# Substitutions in a minibinder against 2-iminobutanoate/2-iminopropanoate deaminase

An arginine heads a run of alternating charges in one loop of the target, 2-iminobutanoate/2-iminopropanoate deaminase. This loop and its neighbours, which also offer two phenylalanines and an asparagine, form the site for a helical minibinder of 90 residues. All structures and effects on binding described here are computed predictions, not measurements.

Target sequence: MKSILEVGNLKSNGHYAFATIHQNTVYVSGQFAINPETREKEFGPIEEETLQALKNVEMIVEAAGSKKEKILRMTLYISDIELWDKVDAVYTEFFGEHQPARTVVPTNELHFGFKIEIDAISYI

Starting binder sequence: GFVEEIPDPEDRAIVETFSREDLRELASYLEEYYILFLSGEDPRAERRAANRARRFFMRALRRAGVNLSRADAVRLFNRVFRAYRKAAAQ

The predicted pose of the binder on its target:
Amino acid sequence: MKSILEVGNLKSNGHYAFATIHQNTVYVSGQFAINPETREKEFGPIEEETLQALKNVEMIVEAAGSKKEKILRMTLYISDIELWDKVDAVYTEFFGEHQPARTVVPTNELHFGFKIEIDAISYI
Amino acid sequence: GFVEEIPDPEDRAIVETFSREDLRELASYLEEYYILFLSGEDPRAERRAANRARRFFMRALRRAGVNLSRADAVRLFNRVFRAYRKAAAQ
Repeated sequence: MKSILEVGNLKSNGHYAFATIHQNTVYVSGQFAINPETREKEFGPIEEETLQALKNVEMIVEAAGSKKEKILRMTLYISDIELWDKVDAVYTEFFGEHQPARTVVPTNELHFGFKIEIDAISYI
Repeated sequence: GFVEEIPDPEDRAIVETFSREDLRELASYLEEYYILFLSGEDPRAERRAANRARRFFMRALRRAGVNLSRADAVRLFNRVFRAYRKAAAQ
């Protein structure tokens, strides 16, 4: 098993990897809207948080030797069910014709006060 | 110092309600966090320093009688740290 512990200027600060890789399958840890270059938490409208979190997932799968079109599974945790339509619009534009298996889970408070957290599974 | 670098006037007004003692102690916690953030060499120590600073910030909010949701308070803490970094970099 291989682990990705650094992505951009981010380093894992706890008992987790940004991704693990086994038998050509990539398991991506939940991503927030944290800017991987500046390390800033980019709180904002849900559309901006969604796009940044999706881009972070994409960057991680590419670092693992995969790509956006090889994402098999997406799980999106949203802090309020009322965010669903705006999240879906950004998500749909991001993926275009590619349609991963998907679950969207309304939660309450997410870590740091973000409105969305996104994990993924992809293949190499 | 760092309070003047808080760009949102509502955020700044909240932090200005802290006692002088709490502002001094908050600055000490933020400095510890900042040194580790700037180095980037020990991410777990950085996380621990961030947590200590955030916990103190939450206590200072309670002492000041500030009524924010936990999520709003956590976001405010992170904006205050950004202002601290801007002030410290000058």

Substitutions are always in the binder. Each mutant is built on the parent, the best design so far, and compared with it.

## The loop before helix 3 and its flanking contacts

The predicted interaction between the target and the R44A/R70A mutant suffers greatly. In the parent, R44 lies against target N13 and G14 and hydrogen-bonds to the G14 backbone, while R70 forms a salt bridge with target E109. Alanine's side chain can make neither bond, and the mutant cannot be placed reliably. Either loss, or both, may be responsible.

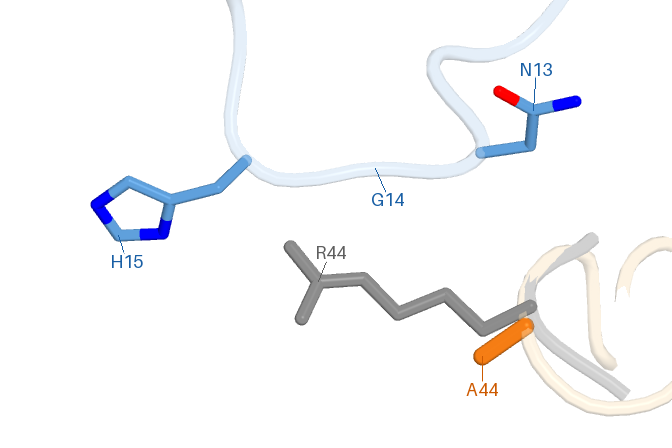
R44A laid onto the parent's pose near target N13, G14 and H15, with the old side chain gray, the new one orange and target residues blue. Dashes in these pictures mark polar contacts in a single prediction; only those that persist from model to model count as bonds in the text.

Bearing R47V, the binder is predicted to bind less strongly. R47, on helix 3, rests against target N13 and hydrogen-bonds to its backbone. The mutant's pose is uncertain, but a short, nonpolar valine side chain could not supply that bond.

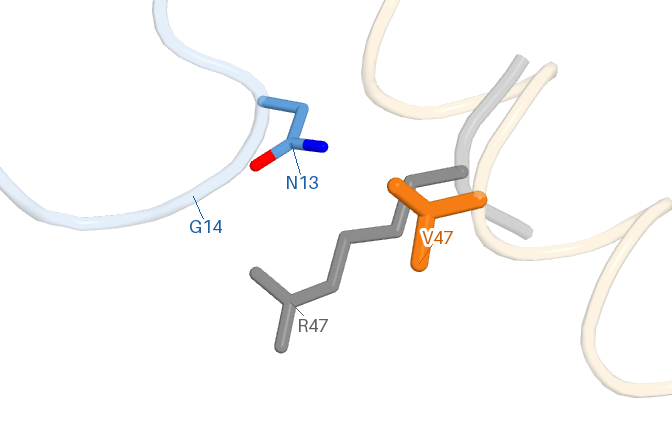
R47V beside target N13 and G14.

In terms of modelled binding, E41I is a large step backward. Binder E41 sits in a loop and only grazes target K11, yet the mutant has no dependable pose. So slight a contact does not explain the loss.

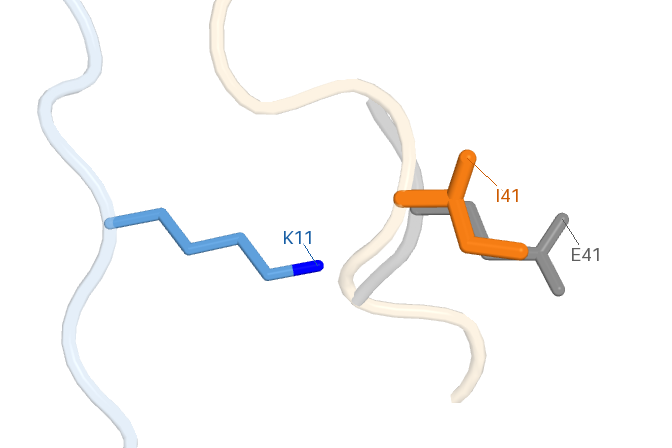
E41I laid onto the parent's pose beside target K11.

Against the parent, F37E/R70N is predicted to make a far poorer binder. F37, on helix 2, lies against target R39 and hydrogen-bonds to it through its own backbone. The mutant gives up both that aromatic ring and the charge that pairs binder R70 with target E109, and its placement is unreliable. A glutamate that might attract target R39 apparently does not compensate.

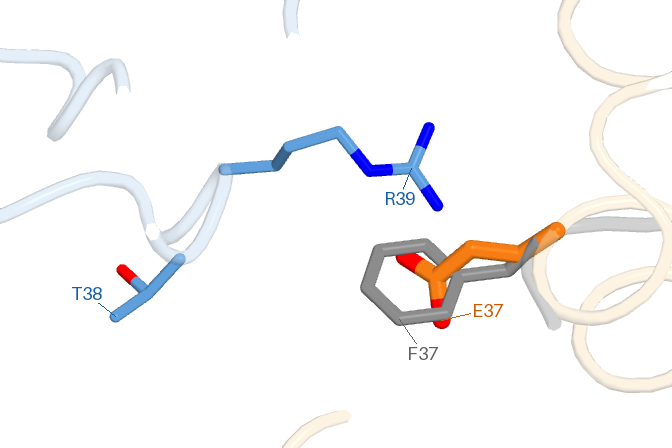
F37E laid onto the parent's pose near target T38 and R39.

## Helix 4, the target's phenylalanines and the surrounding positions

The computed interaction between the target and the N78Y mutant benefits greatly. N78, on helix 4, contacts target K41 and F43 and hydrogen-bonds to the lysine. Tyrosine loses that bond but keeps both neighbours and also reaches target F112. Its broad ring probably suits two phenylalanines and a lysine's hydrocarbon stem better than a small amide does. N78Y is carried forward.

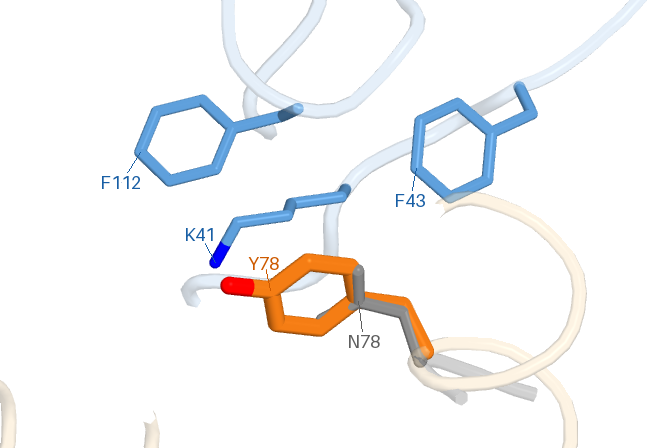
N78Y among target K41, F43 and F112.

Bearing R44E and Y78N, the binder is expected to bind much less strongly. No trustworthy pose emerges. Restoring asparagine undoes the preceding gain, which could by itself account for the drop. Glutamate also cannot donate the hydrogen bond from binder R44 to the backbone of target G14, though its share of the loss is unknown.

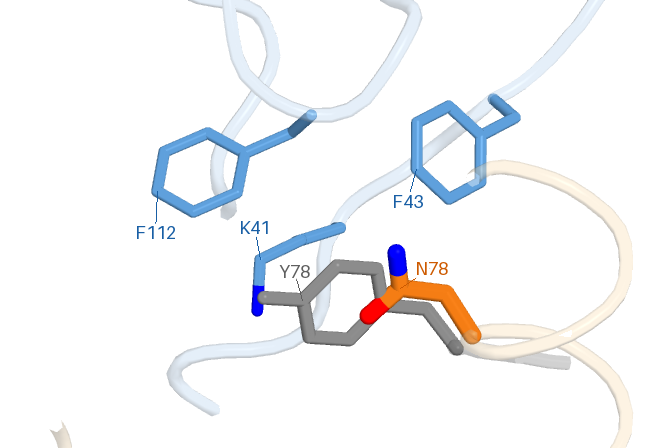
Y78N with target K41, F43 and F112.

For predicted binding, E41D is neither a clear gain nor a clear loss, and the parent keeps E41. Both acids merely brush target K11. Taken with E41I, this suggests that the binder loop prefers an acidic or polar residue, whatever its exact length.

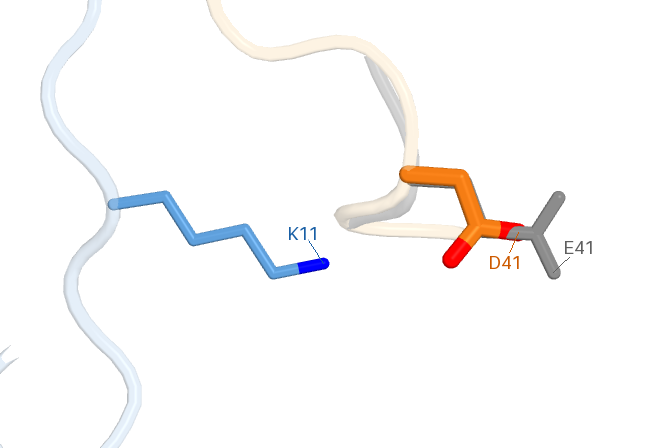
E41D next to target K11.

Against the parent, Y34R/V74S is predicted to give a better binder. Binder position 34 has no lasting target contact with either side chain. At 74, valine's packing against target F112 gives way to a hydrogen bond from serine to that residue's backbone, while binder A71 loses its contact with target E109. A small hydroxyl may suit exposed loop backbone, but the credit cannot be divided. Both substitutions are carried forward.

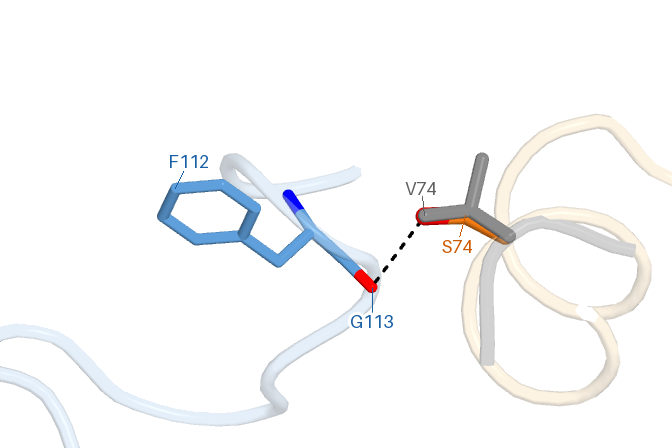
V74S beside target F112 and G113.

The modelled interaction between the target and the F37G mutant suffers. Glycine keeps the backbone hydrogen bond to target R39 but has nothing to lay against the arginine. The ring's packing therefore seems to matter, although glycine may also loosen helix 2.

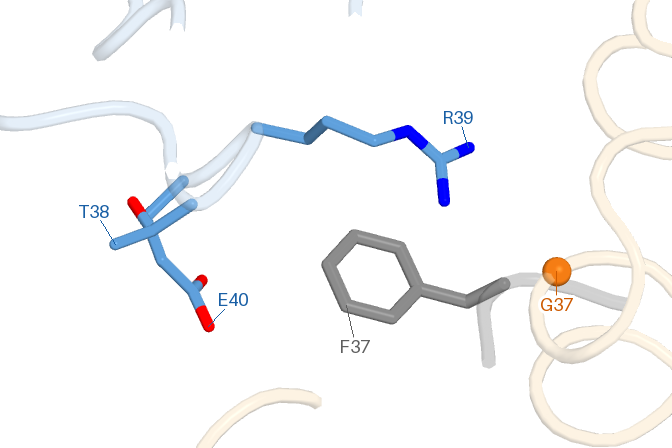
F37G near target T38, R39 and E40.

With R79V and F81A, the binder is predicted to bind more strongly. Neither original residue touches the target consistently; afterward V79 just grazes target F43, and A81 still makes no regular contact. Elsewhere, binder F37 gains contact with target E40, and A71 settles against target E109, adding a hydrogen bond from its own backbone. Binder R70 stops packing against target E109, and R75 loses its packing and hydrogen bond to target G113. The benefit may come indirectly, from a small shift in how helix 4 sits. Both substitutions join the parent.

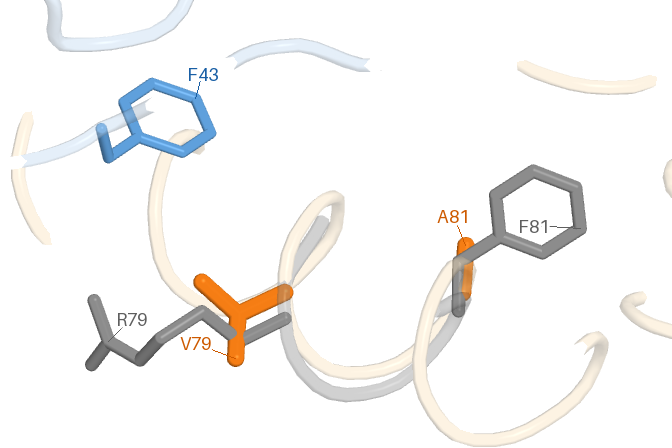
R79V and F81A with target F43.

## Contacts around target R39, N13 and F43

In terms of predicted binding, E46R is a long step backward. E46, on helix 3, forms a salt bridge with target R39. The substitution puts a positive charge close to that arginine, so repulsion is the likely cause.

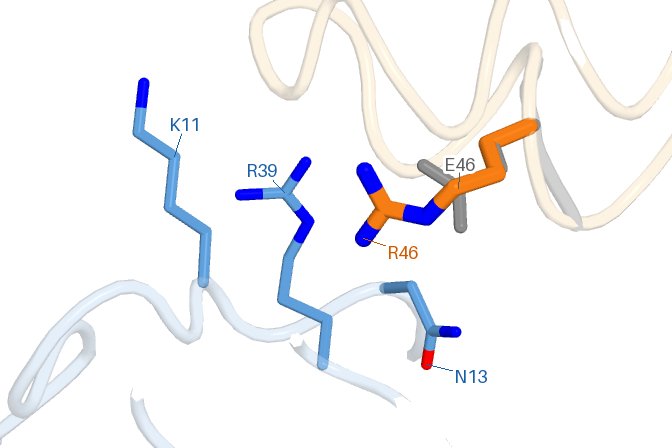
E46R with target K11, N13 and R39.

Compared with the parent, E46R/R47L is expected to be a much poorer binder. Binder R46 again sits near target R39, while leucine keeps R47's packing against target N13 but loses the hydrogen bond to its backbone. E46R is already very costly alone, so the leucine's contribution is unclear.

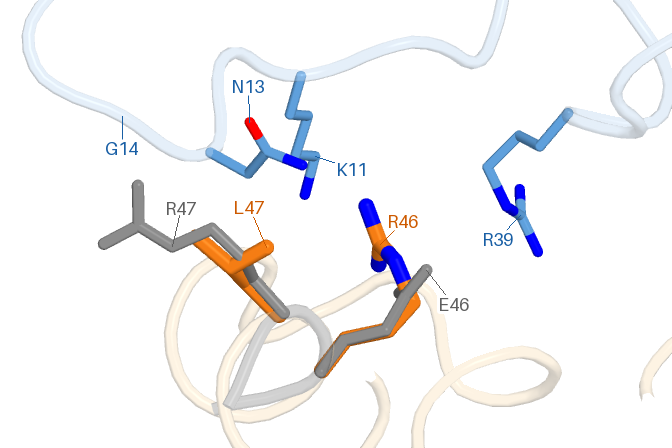
R47L and E46R near target K11, N13, G14 and R39.

The predicted interaction with the target weakens in the R75M mutant. Methionine, like arginine, lies against target F43 and preserves the main-chain hydrogen bond with target F112. These contacts do not explain the difference, though the lost positive charge may matter at a site with several glutamates.

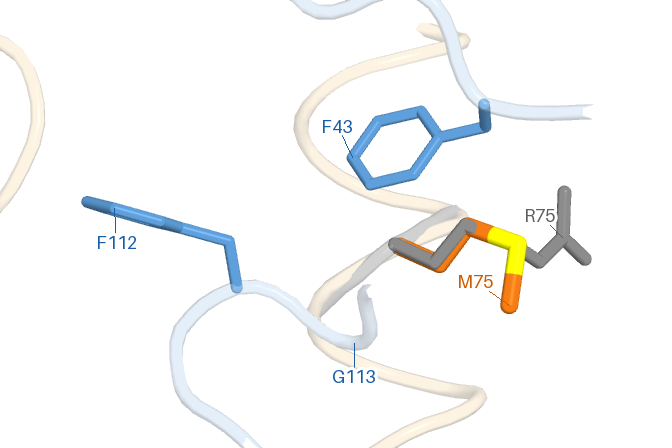
R75M beside target F43, F112 and G113.

Bearing E46D, the binder is predicted to bind about as strongly as the parent, which keeps E46. The shorter aspartate loses the salt bridge and only skims target R39. That bridge thus appears dispensable, and the penalty for E46R more plausibly reflects the reversal of charge.

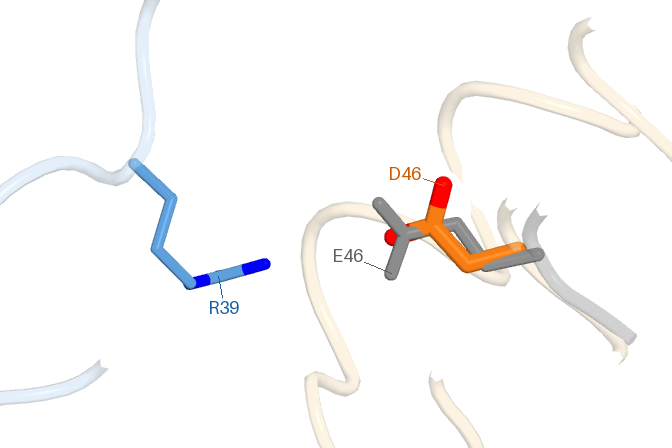
E46D next to target R39.

For computed binding, P43S/A71K is a step backward. Binder P43 nestles against target K11, S12 and N13; serine keeps only the N13 packing and adds a hydrogen bond to the S12 backbone. Lysine at 71 touches target G113 but gives up alanine's packing and backbone hydrogen bond with target E109, forming no salt bridge in exchange. A snug fit may be lost at either position.

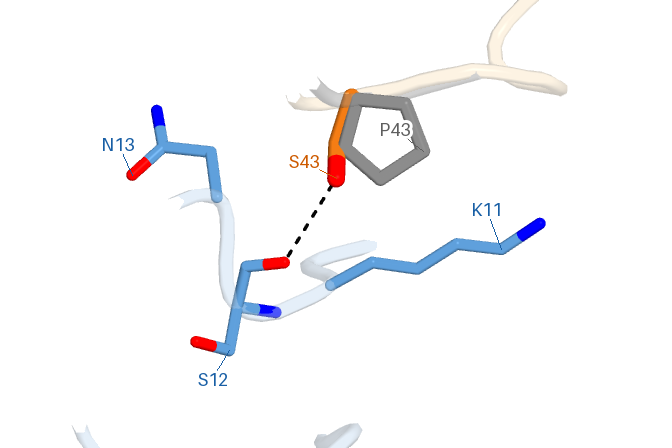
P43S alongside target K11, S12 and N13.

Against the parent, F37D/Y78D is predicted to leave a far weaker binder. It removes the ring lying on target R39 and E40 as well as the ring among target K41, F43 and F112, and its pose is doubtful. Small, charged aspartates are presumably poor replacements for these broad packing surfaces.

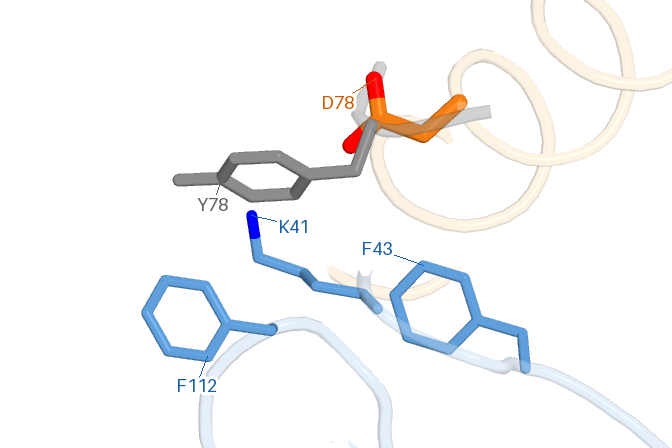
Y78D among target K41, F43 and F112.

The modelled interaction between the target and the E46V/R75A mutant suffers heavily. Valine removes the negative charge facing target R39, and alanine removes the long side chain resting on target F43. With no reliable pose and two simultaneous changes, the cost of each remains unknown.

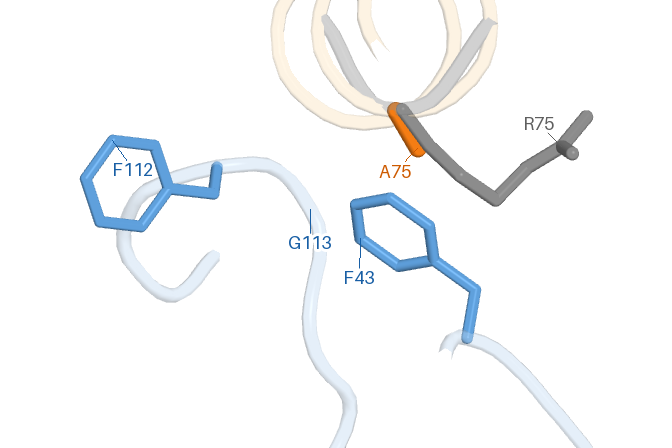
R75A laid onto the parent's pose near target F43, F112 and G113.

## The whole interface

The best design of the series carries Y34R, V74S, N78Y, R79V and F81A. It is predicted to bind far better than the start, and its interface is modelled with confidence.

Final binder sequence: GFVEEIPDPEDRAIVETFSREDLRELASYLEEYRILFLSGEDPRAERRAANRARRFFMRALRRAGVNLSRADASRLFYVVARAYRKAAAQ

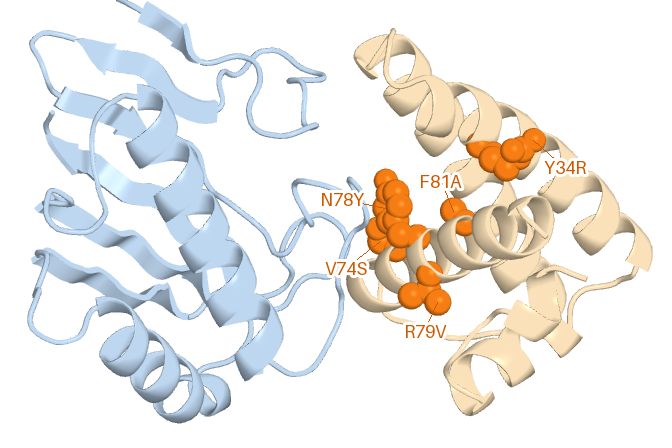
The whole final complex, with the target pale blue, the binder pale orange and side chains that differ from the start as orange spheres.

The predictions favor aromatic rings at two binder positions: tyrosine at 78, against target K41, F43 and F112, and phenylalanine at 37, against target R39 and E40. They favor an acid of either length at 46, facing target R39, and at 41 in the binder loop. Arginine is preferred at 47, where it bonds to the backbone of target N13, and at 75, against target F43. Binder R82 and R85 pair with target E40, and R82 also with E42, though neither position is varied.

Paired substitutions give less direct support for keeping binder P43, R44 and A71, for serine at 74 together with R34, and for V79 together with A81. In the final model, S74 packs against target F112 without its earlier hydrogen bond.

The predictions argue against a positive charge at binder position 46, isoleucine at 41, removal of either interface ring, and nonpolar replacements for the arginines at 47 and 75.